User: The target is a dinitrogenase iron-molybdenum cofactor biosynthesis domain-containing protein from Rhodanobacteraceae.

Target sequence: MKIKALDTIERIFVTCSMTAPSADIGVVELTSAHRRQGYSEIAVHYVIRRDGTVEKGRDESLRGAAAPAHASSSLQVCLIGGLTEFLETKGIFTVMQMDRLKRMASVYGVPLVFGHEPPLLSLKELLKEP

Starting minibinder: MENYEDLAKIFSFDELAEMNAILKKRLKALRAKEKKSKKEKEEIKILKSGLEKGYATMVEIIIRESMNQ

Modelled complex:
């Protein structure tokens, strides 16, 4: 199937891997998982690991597949995590992950949009750390 | 300098951001016009290509920084 071009970047659409904090995974593991789901390549443009390391996924010139409703105008970024240590959906992302996400948003000068109620506290609540 | 890794060693993040801001402003102005000449349509293609290269270089800087934490 031919992947359609991404026309403009109007937002960064943020998803997560729905994994526990102890899951030390990144673009390699996500690529394998997405290929098993039928994608020809990883569905997101960038992956941010638990330690804040940024890894490149799908070429920015192509539409991502993780957020179909927004695919024509969104850069798609996946944060590794999203579950608690007890596999509940309100997991916390690391300060390093949030810092890298904010820095990436500054490249394009566009807002961050979370795909659904984030499994973590809002960005505002994360920025209130002591 | 033939690739984004080499450009990332030469230009700072802020320098690239300034260059991209200029390109974005011109691109926005051209896209706002109802009628565009053949030359202006070609300029849009060049500006988009330049912005894509600037974004890629800036992201390479972020990637490199993220590995050095």
């Amino acid at each position: 199937m031919k992947i359609k071009a991404l026309d403009t970047i109007e937002r960064i659409f943020v998803t997560c891997s729905m994994t526990a904090p102890s899951a030390d995974i990144g673009v390699v593991e996500l690529t394998s998982a997405h290929r098993r789901q039928g994608y020809s390549e990883i569905a997101v443009h960038y992956v941010i690991r638990r330690d804040g390391t940024v890894e490149k996924g799908r070429d920015e010139s192509l539409r991502g597949a993780a957020a179909p409703a927004h695919a024509s105008s969104s850069l798609q970024v996946c944060l590794i995590g999203g579950l608690t240590e007890f596999l509940e959906t309100k997991g916390i992302f690391t300060v390093m992950q949030m810092d890298r996400l904010k820095r990436m948003a500054s490249v394009y000068g566009v807002p961050l949009v979370f795909g659904h109620e984030p499994p973590l506290l809002s960005l505002k609540e994360l920025l209130k750390e002591p | 300098m033939e690739n984004y890794e080499d450009l990332a060693k030469i230009f700072s993040f802020d320098e690239l951001a300034e260059m991209n801001a200029i390109l974005k402003k011109r691109l926005k102005a051209l896209r706002a016009k109802e009628k565009k000449s053949k030359k202006e349509k070609e300029e849009i293609k060049i500006l988009k290509s330049g912005l894509e290269k600037g974004y890629a270089t800036m992201v390479e800087i972020i990637i490199r920084e993220s590995m050095n934490q």

Advisor: Every structure, gain and loss described here is a computed estimate, not a measurement.

User: What does Phe13→Arg do in the binder's second helix?

Advisor: Phe13 rests against target Arg103 and Val107. The design ranks worse than the start, which remains the reference. No reliable pose emerges, but arginine probably suits the valine poorly and repels the target's arginine.

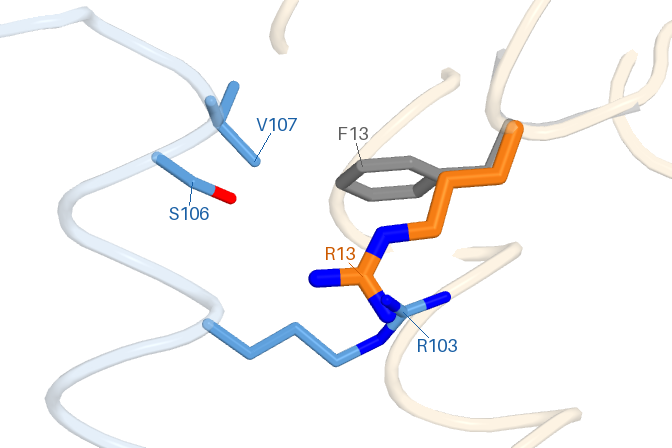
Phe13→Arg overlaid on the reference pose, with the old side chain gray, the new one orange, and target Arg103, Ser106 and Val107 blue. Here and below, any dashes link polar atoms that lie close in one sampled model; the description keeps to bonds found in a majority of the models.

User: What about Val59→Met, in the third helix?

Advisor: Val59 touches target Tyr46 and Tyr108. The mutation is predicted to be beneficial, and this design becomes the reference. Methionine keeps both tyrosines and reaches target Met104 and Val107, so its longer, flexible chain likely fills this hydrophobic patch more fully. Binder Gln69 also trades a hydrogen bond to the backbone of target Asp51 for packing against target Arg100.

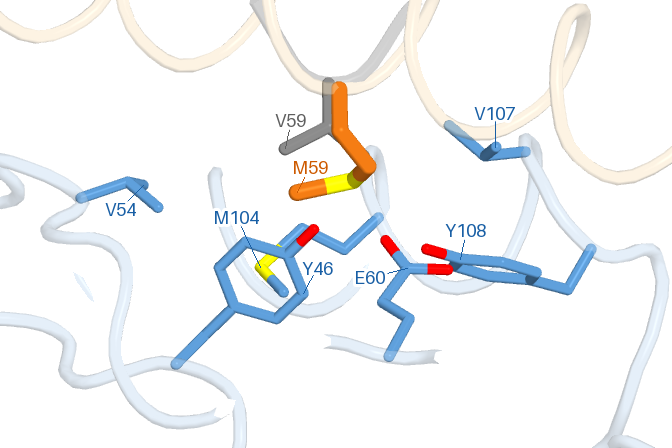
Val59→Met among target Tyr46, Met104, Val107 and Tyr108.

User: And Ser66→Tyr, farther along that helix?

Advisor: Ser66 nestles against target Thr53, Val54 and Arg100, hydrogen-bonding to the valine's backbone. Tyrosine ranks far worse. Its placement is uncertain, but the ring is probably too bulky here and carries the hydroxyl too far out to keep that bond.

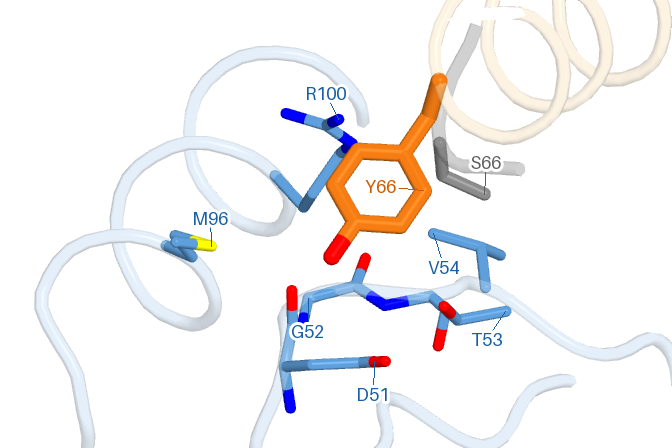
Ser66→Tyr overlaid on the reference pose, near target Thr53, Val54 and Arg100.

User: How does Met58→Glu fare?

Advisor: Met58, also in the third helix, lies against target Val107. Glutamate is predicted to be strongly deleterious. There is no dependable model of the complex; a likely cost is pulling water off a charged group beside a nonpolar side chain.

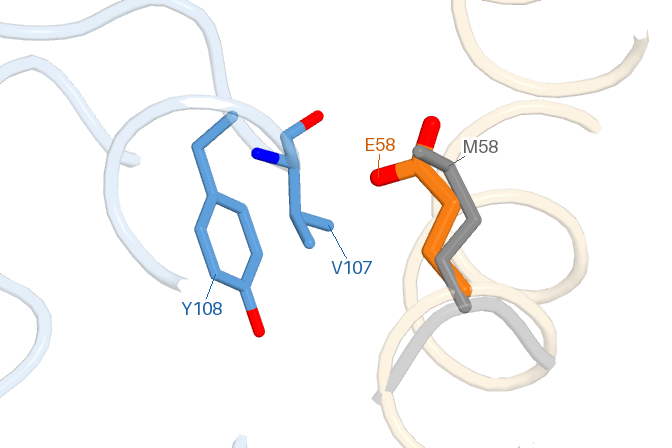
Met58→Glu overlaid on the reference pose, beside target Val107 and Tyr108.

User: What happens with Ile62→Gln?

Advisor: Ile62, one turn along, contacts target Arg103 and Met104. The design ranks far worse. Its contacts are unresolved, but a polar amide presumably makes a poor partner for methionine and the hydrocarbon stem of arginine.

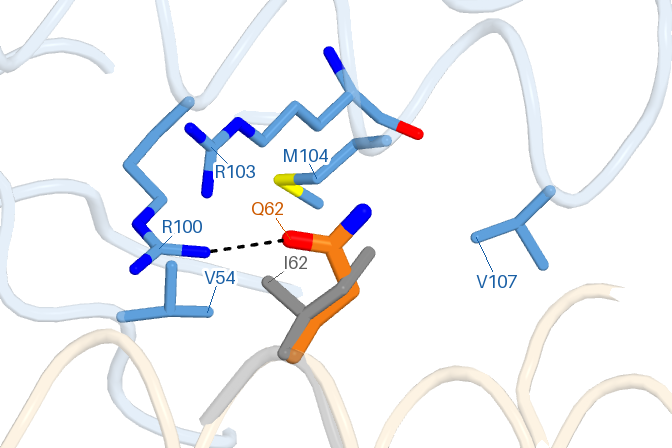
Ile62→Gln with target Arg100, Arg103 and Met104.

User: Suppose Arg31→Ile and Met59→Glu come together?

Advisor: Arg31, in the second helix, only grazes target Asp7 and Thr8, while Met59 sits among target Tyr46, Met104, Val107 and Tyr108. The pair ranks far worse and yields no trustworthy pose. A charge in the hydrophobic patch is the likelier cause, though neither mutation is tested alone.

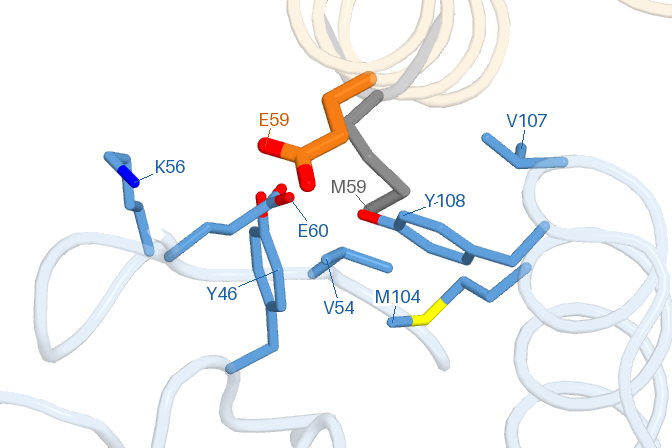
Met59→Glu overlaid on the reference pose, among target Tyr46, Met104, Val107 and Tyr108.

User: What does Phe13→Met do?

Advisor: The ring of Phe13 spans target Arg103 and Val107. Methionine is predicted to be deleterious. It keeps only the valine contact, suggesting that a broad ring covers this surface better. Contacts gained elsewhere, including a hydrogen bond from binder Arg31 to target Thr8, apparently do not compensate.

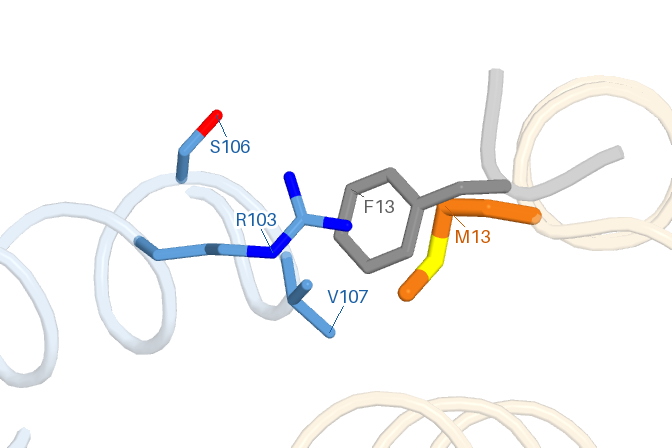
Phe13→Met beside target Arg103, Ser106 and Val107.

User: And Ile63→Leu?

Advisor: Ile63 leans from the third helix onto target Val54, a strand residue. Leucine ranks worse, and the pose is left in doubt. Both residues are hydrophobic and equal in size, so isoleucine's branch near the backbone may simply fit better.

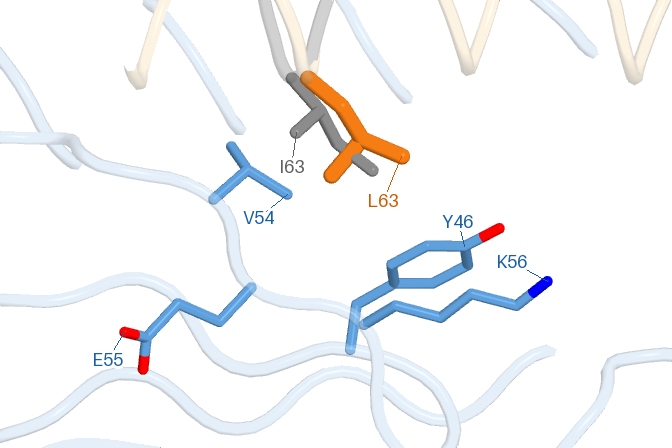
Ile63→Leu near target Tyr46, Val54 and Lys56.

User: How about Ile62→Tyr?

Advisor: Ile62 fits against target Arg103 and Met104. The mutation is predicted to be strongly deleterious. Without a reliable structure, crowding is only an inference, but together with the glutamine result it suggests a need for a compact, nonpolar side chain.

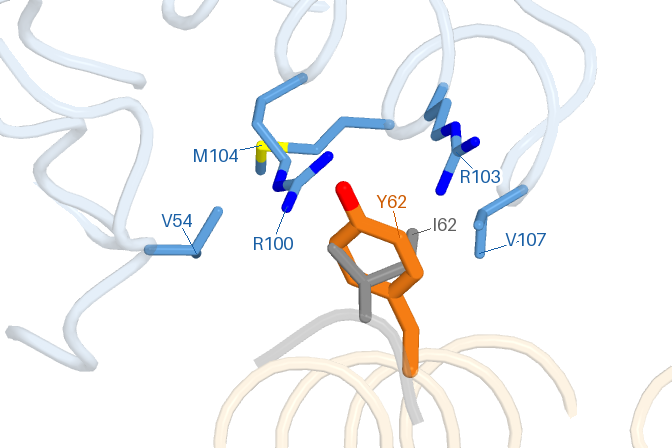
Ile62→Tyr with target Arg100, Arg103, Met104 and Val107.

User: What comes of Met58→Trp?

Advisor: Met58 covers target Val107. With tryptophan, the design ranks far worse and cannot be placed with confidence. Hydrophobicity alone seems insufficient, as the rigid double ring may not settle where a slender methionine can.

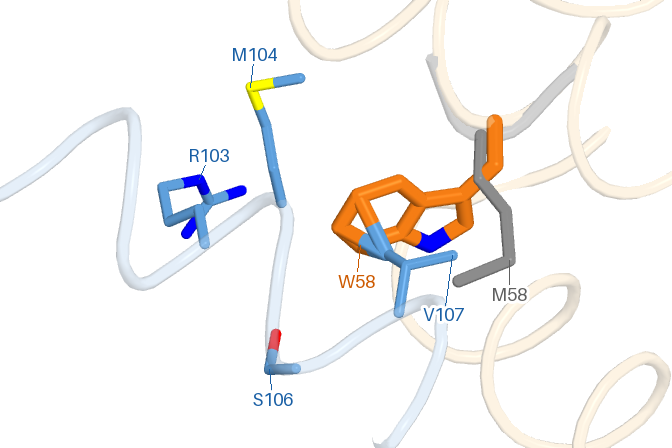
Met58→Trp near target Arg103, Met104, Ser106 and Val107.

User: And Ser66→Asn?

Advisor: Ser66 hydrogen-bonds to the backbone of target Val54 and touches target Thr53 and Arg100. Asparagine ranks worse, though less severely than tyrosine. Its contacts are uncertain, but the trend fits a tight space where even a modestly larger polar group carries a cost.

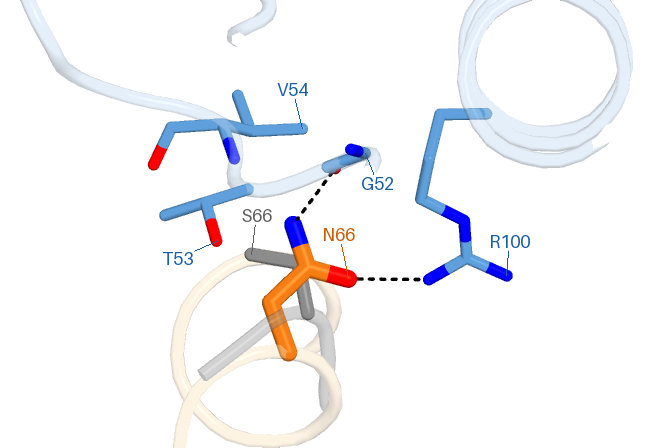
Ser66→Asn beside target Gly52, Thr53, Val54 and Arg100.

User: What does Glu52→Arg do?

Advisor: Glu52, earlier in the third helix, has no consistent contact with the target. This design ranks far better and becomes the reference, retaining Met59. Arginine hydrogen-bonds to the backbones of target Leu6, Asp7 and Glu60 and lies against that glutamate, although binder Gln69 loses its packing with target Arg100. The long, positive side chain probably suits these acidic loops, anchoring another part of the helix.

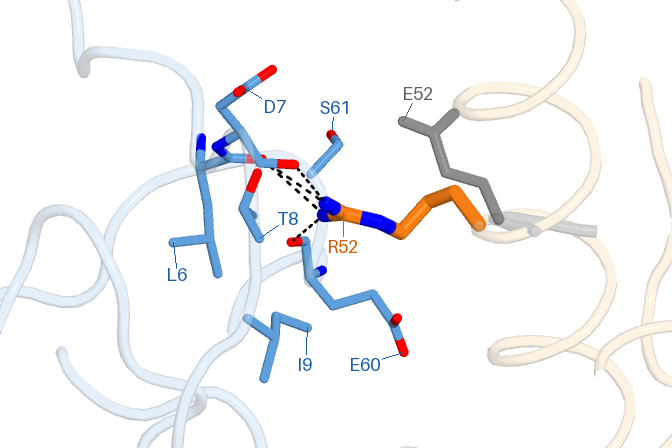
Glu52→Arg with target Leu6, Asp7, Ile9 and Glu60.

User: What about Phe13→Ile with Ile62→Tyr?

Advisor: Both old residues touch target Arg103, with Phe13 also on target Val107 and Ile62 on target Met104. The combination is predicted to be strongly deleterious, and no clear pose results. Tyr62 already ranks far worse alone and could explain the drop, leaving the effect of Ile13 unknown.

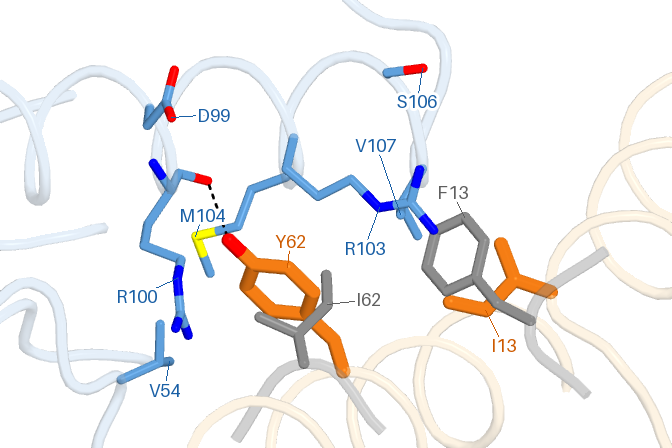
Phe13→Ile and Ile62→Tyr near target Arg103, Met104 and Val107.

User: And Glu42→Lys with Tyr55→Ala?

Advisor: Both are in the third helix, where Glu42 makes no lasting target contact and Tyr55 rests on target Val107 and Tyr108. The design ranks better, so both mutations enter the reference. Lys42 still has no steady partner, and Ala55 touches only target Tyr108. Binder Lys24 loses its hydrogen bond to that tyrosine's backbone, and binder Lys48 its salt bridge to target Asp7. These contacts do not explain the gain, and neither mutation can take sole credit.

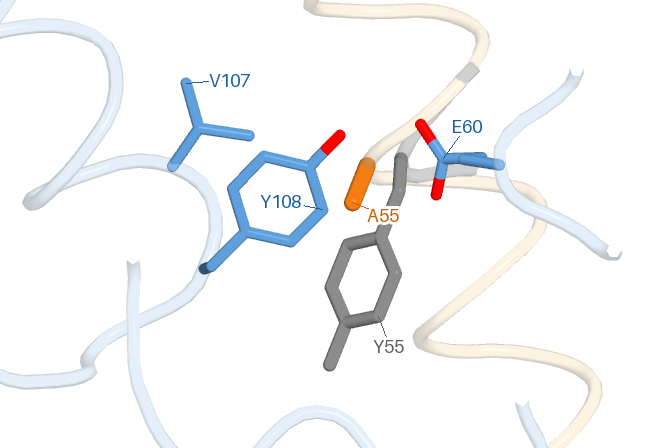
Tyr55→Ala beside target Glu60, Val107 and Tyr108.

User: How do Ala56→Leu and Ile63→Gly fare together?

Advisor: Ala56 just brushes target Glu60, while Ile63, two turns on, now contacts target Tyr46, Val54 and Lys56. The pair ranks far worse, with no dependable pose. Glycine removes a packing side chain and tends to destabilize helices, while leucine might crowd the target's loop; either or both could be responsible.

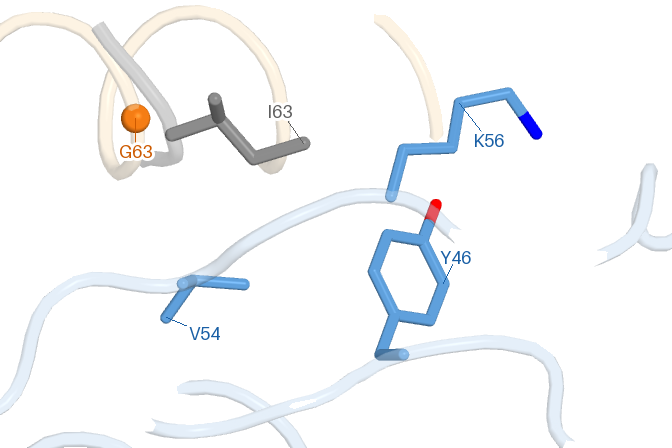
Ile63→Gly with target Tyr46, Val54 and Lys56.

User: What happens with Ala55→Leu?

Advisor: Ala55 touches target Tyr108. Leucine is predicted to be strongly deleterious. It adds a contact with target Val107, but binder Arg52 loses its packing against target Ile9 and its salt bridge to target Glu60. Leucine may shift the helix enough to disturb that anchor. Since earlier references accommodate tyrosine here, shape probably matters as well as size.

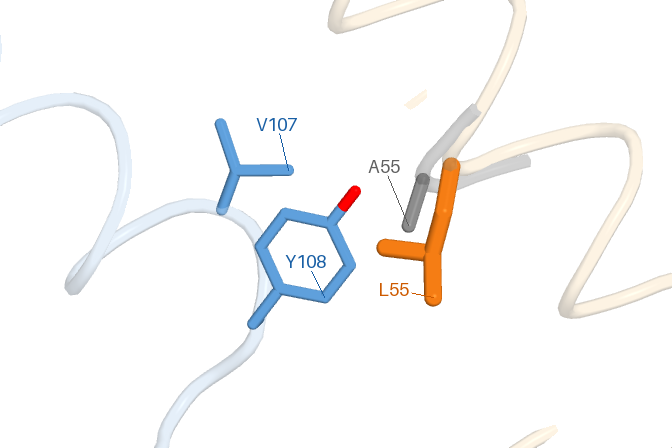
Ala55→Leu beside target Val107 and Tyr108.

User: And Met58→Val?

Advisor: Met58 still rests on target Val107. The design ranks far worse. Valine touches the same residue, so the contacts alone give no explanation. Taken with glutamate and tryptophan, it suggests that methionine's length, flexibility and nonpolar character work together.

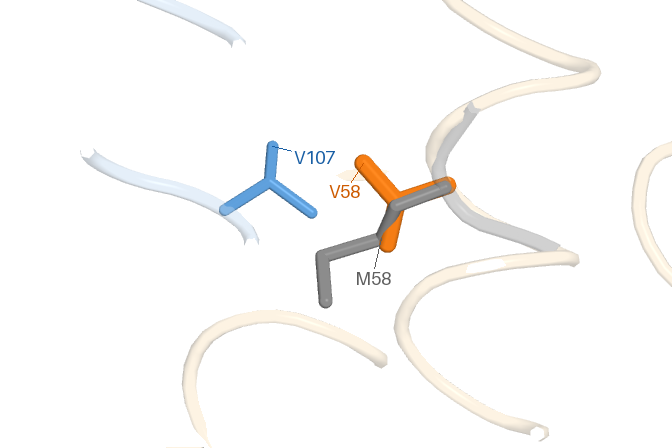
Met58→Val next to target Val107.

User: Which design is best overall, and what does this target want from a binder?

Advisor: The best carries Glu42→Lys, Glu52→Arg, Tyr55→Ala and Val59→Met. It ranks far better than the start, and its interface is predicted with confidence.

Its sequence: MENYEDLAKIFSFDELAEMNAILKKRLKALRAKEKKSKKEKKEIKILKSGLRKGAATMMEIIIRESMNQ

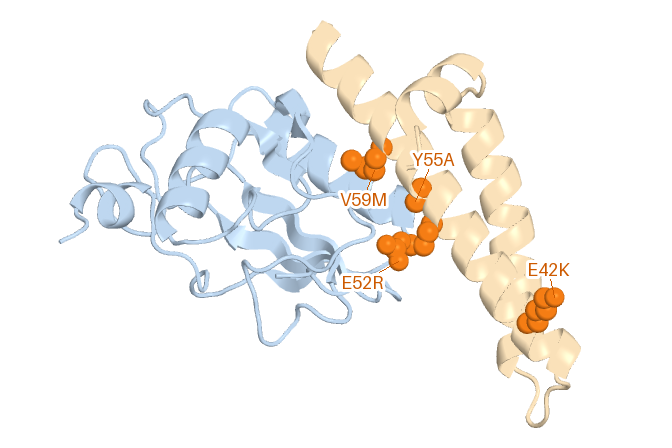
The whole final complex, with the target pale blue, the binder pale orange and side chains that differ from the start as orange spheres.

The predictions favor a closely fitted hydrophobic center. Binder Met59 reaches target Tyr46, Met104 and Tyr108; binder Phe13, Met58 and Ile62 together cover target Arg103 and Val107; and binder Ile63 meets the target's strands. Alanine is preferred to leucine at binder position 55.

On either side, they favor hydrogen bonds to the target's backbone, from a long arginine at binder position 52 and a small serine at 66. The model also shows salt bridges from binder Glu60 to target Lys56 and from binder Glu65 to target Arg103, plus a hydrogen bond from binder Gln69 to target Arg100, though no mutation probes these directly.

The predictions disfavor charged or polar replacements in the binder's hydrophobic center and large rings at positions 58, 62 and 66. Even nonpolar swaps at 13, 58 and 63 rank worse, so each side chain appears to need a matching shape as well as suitable chemistry.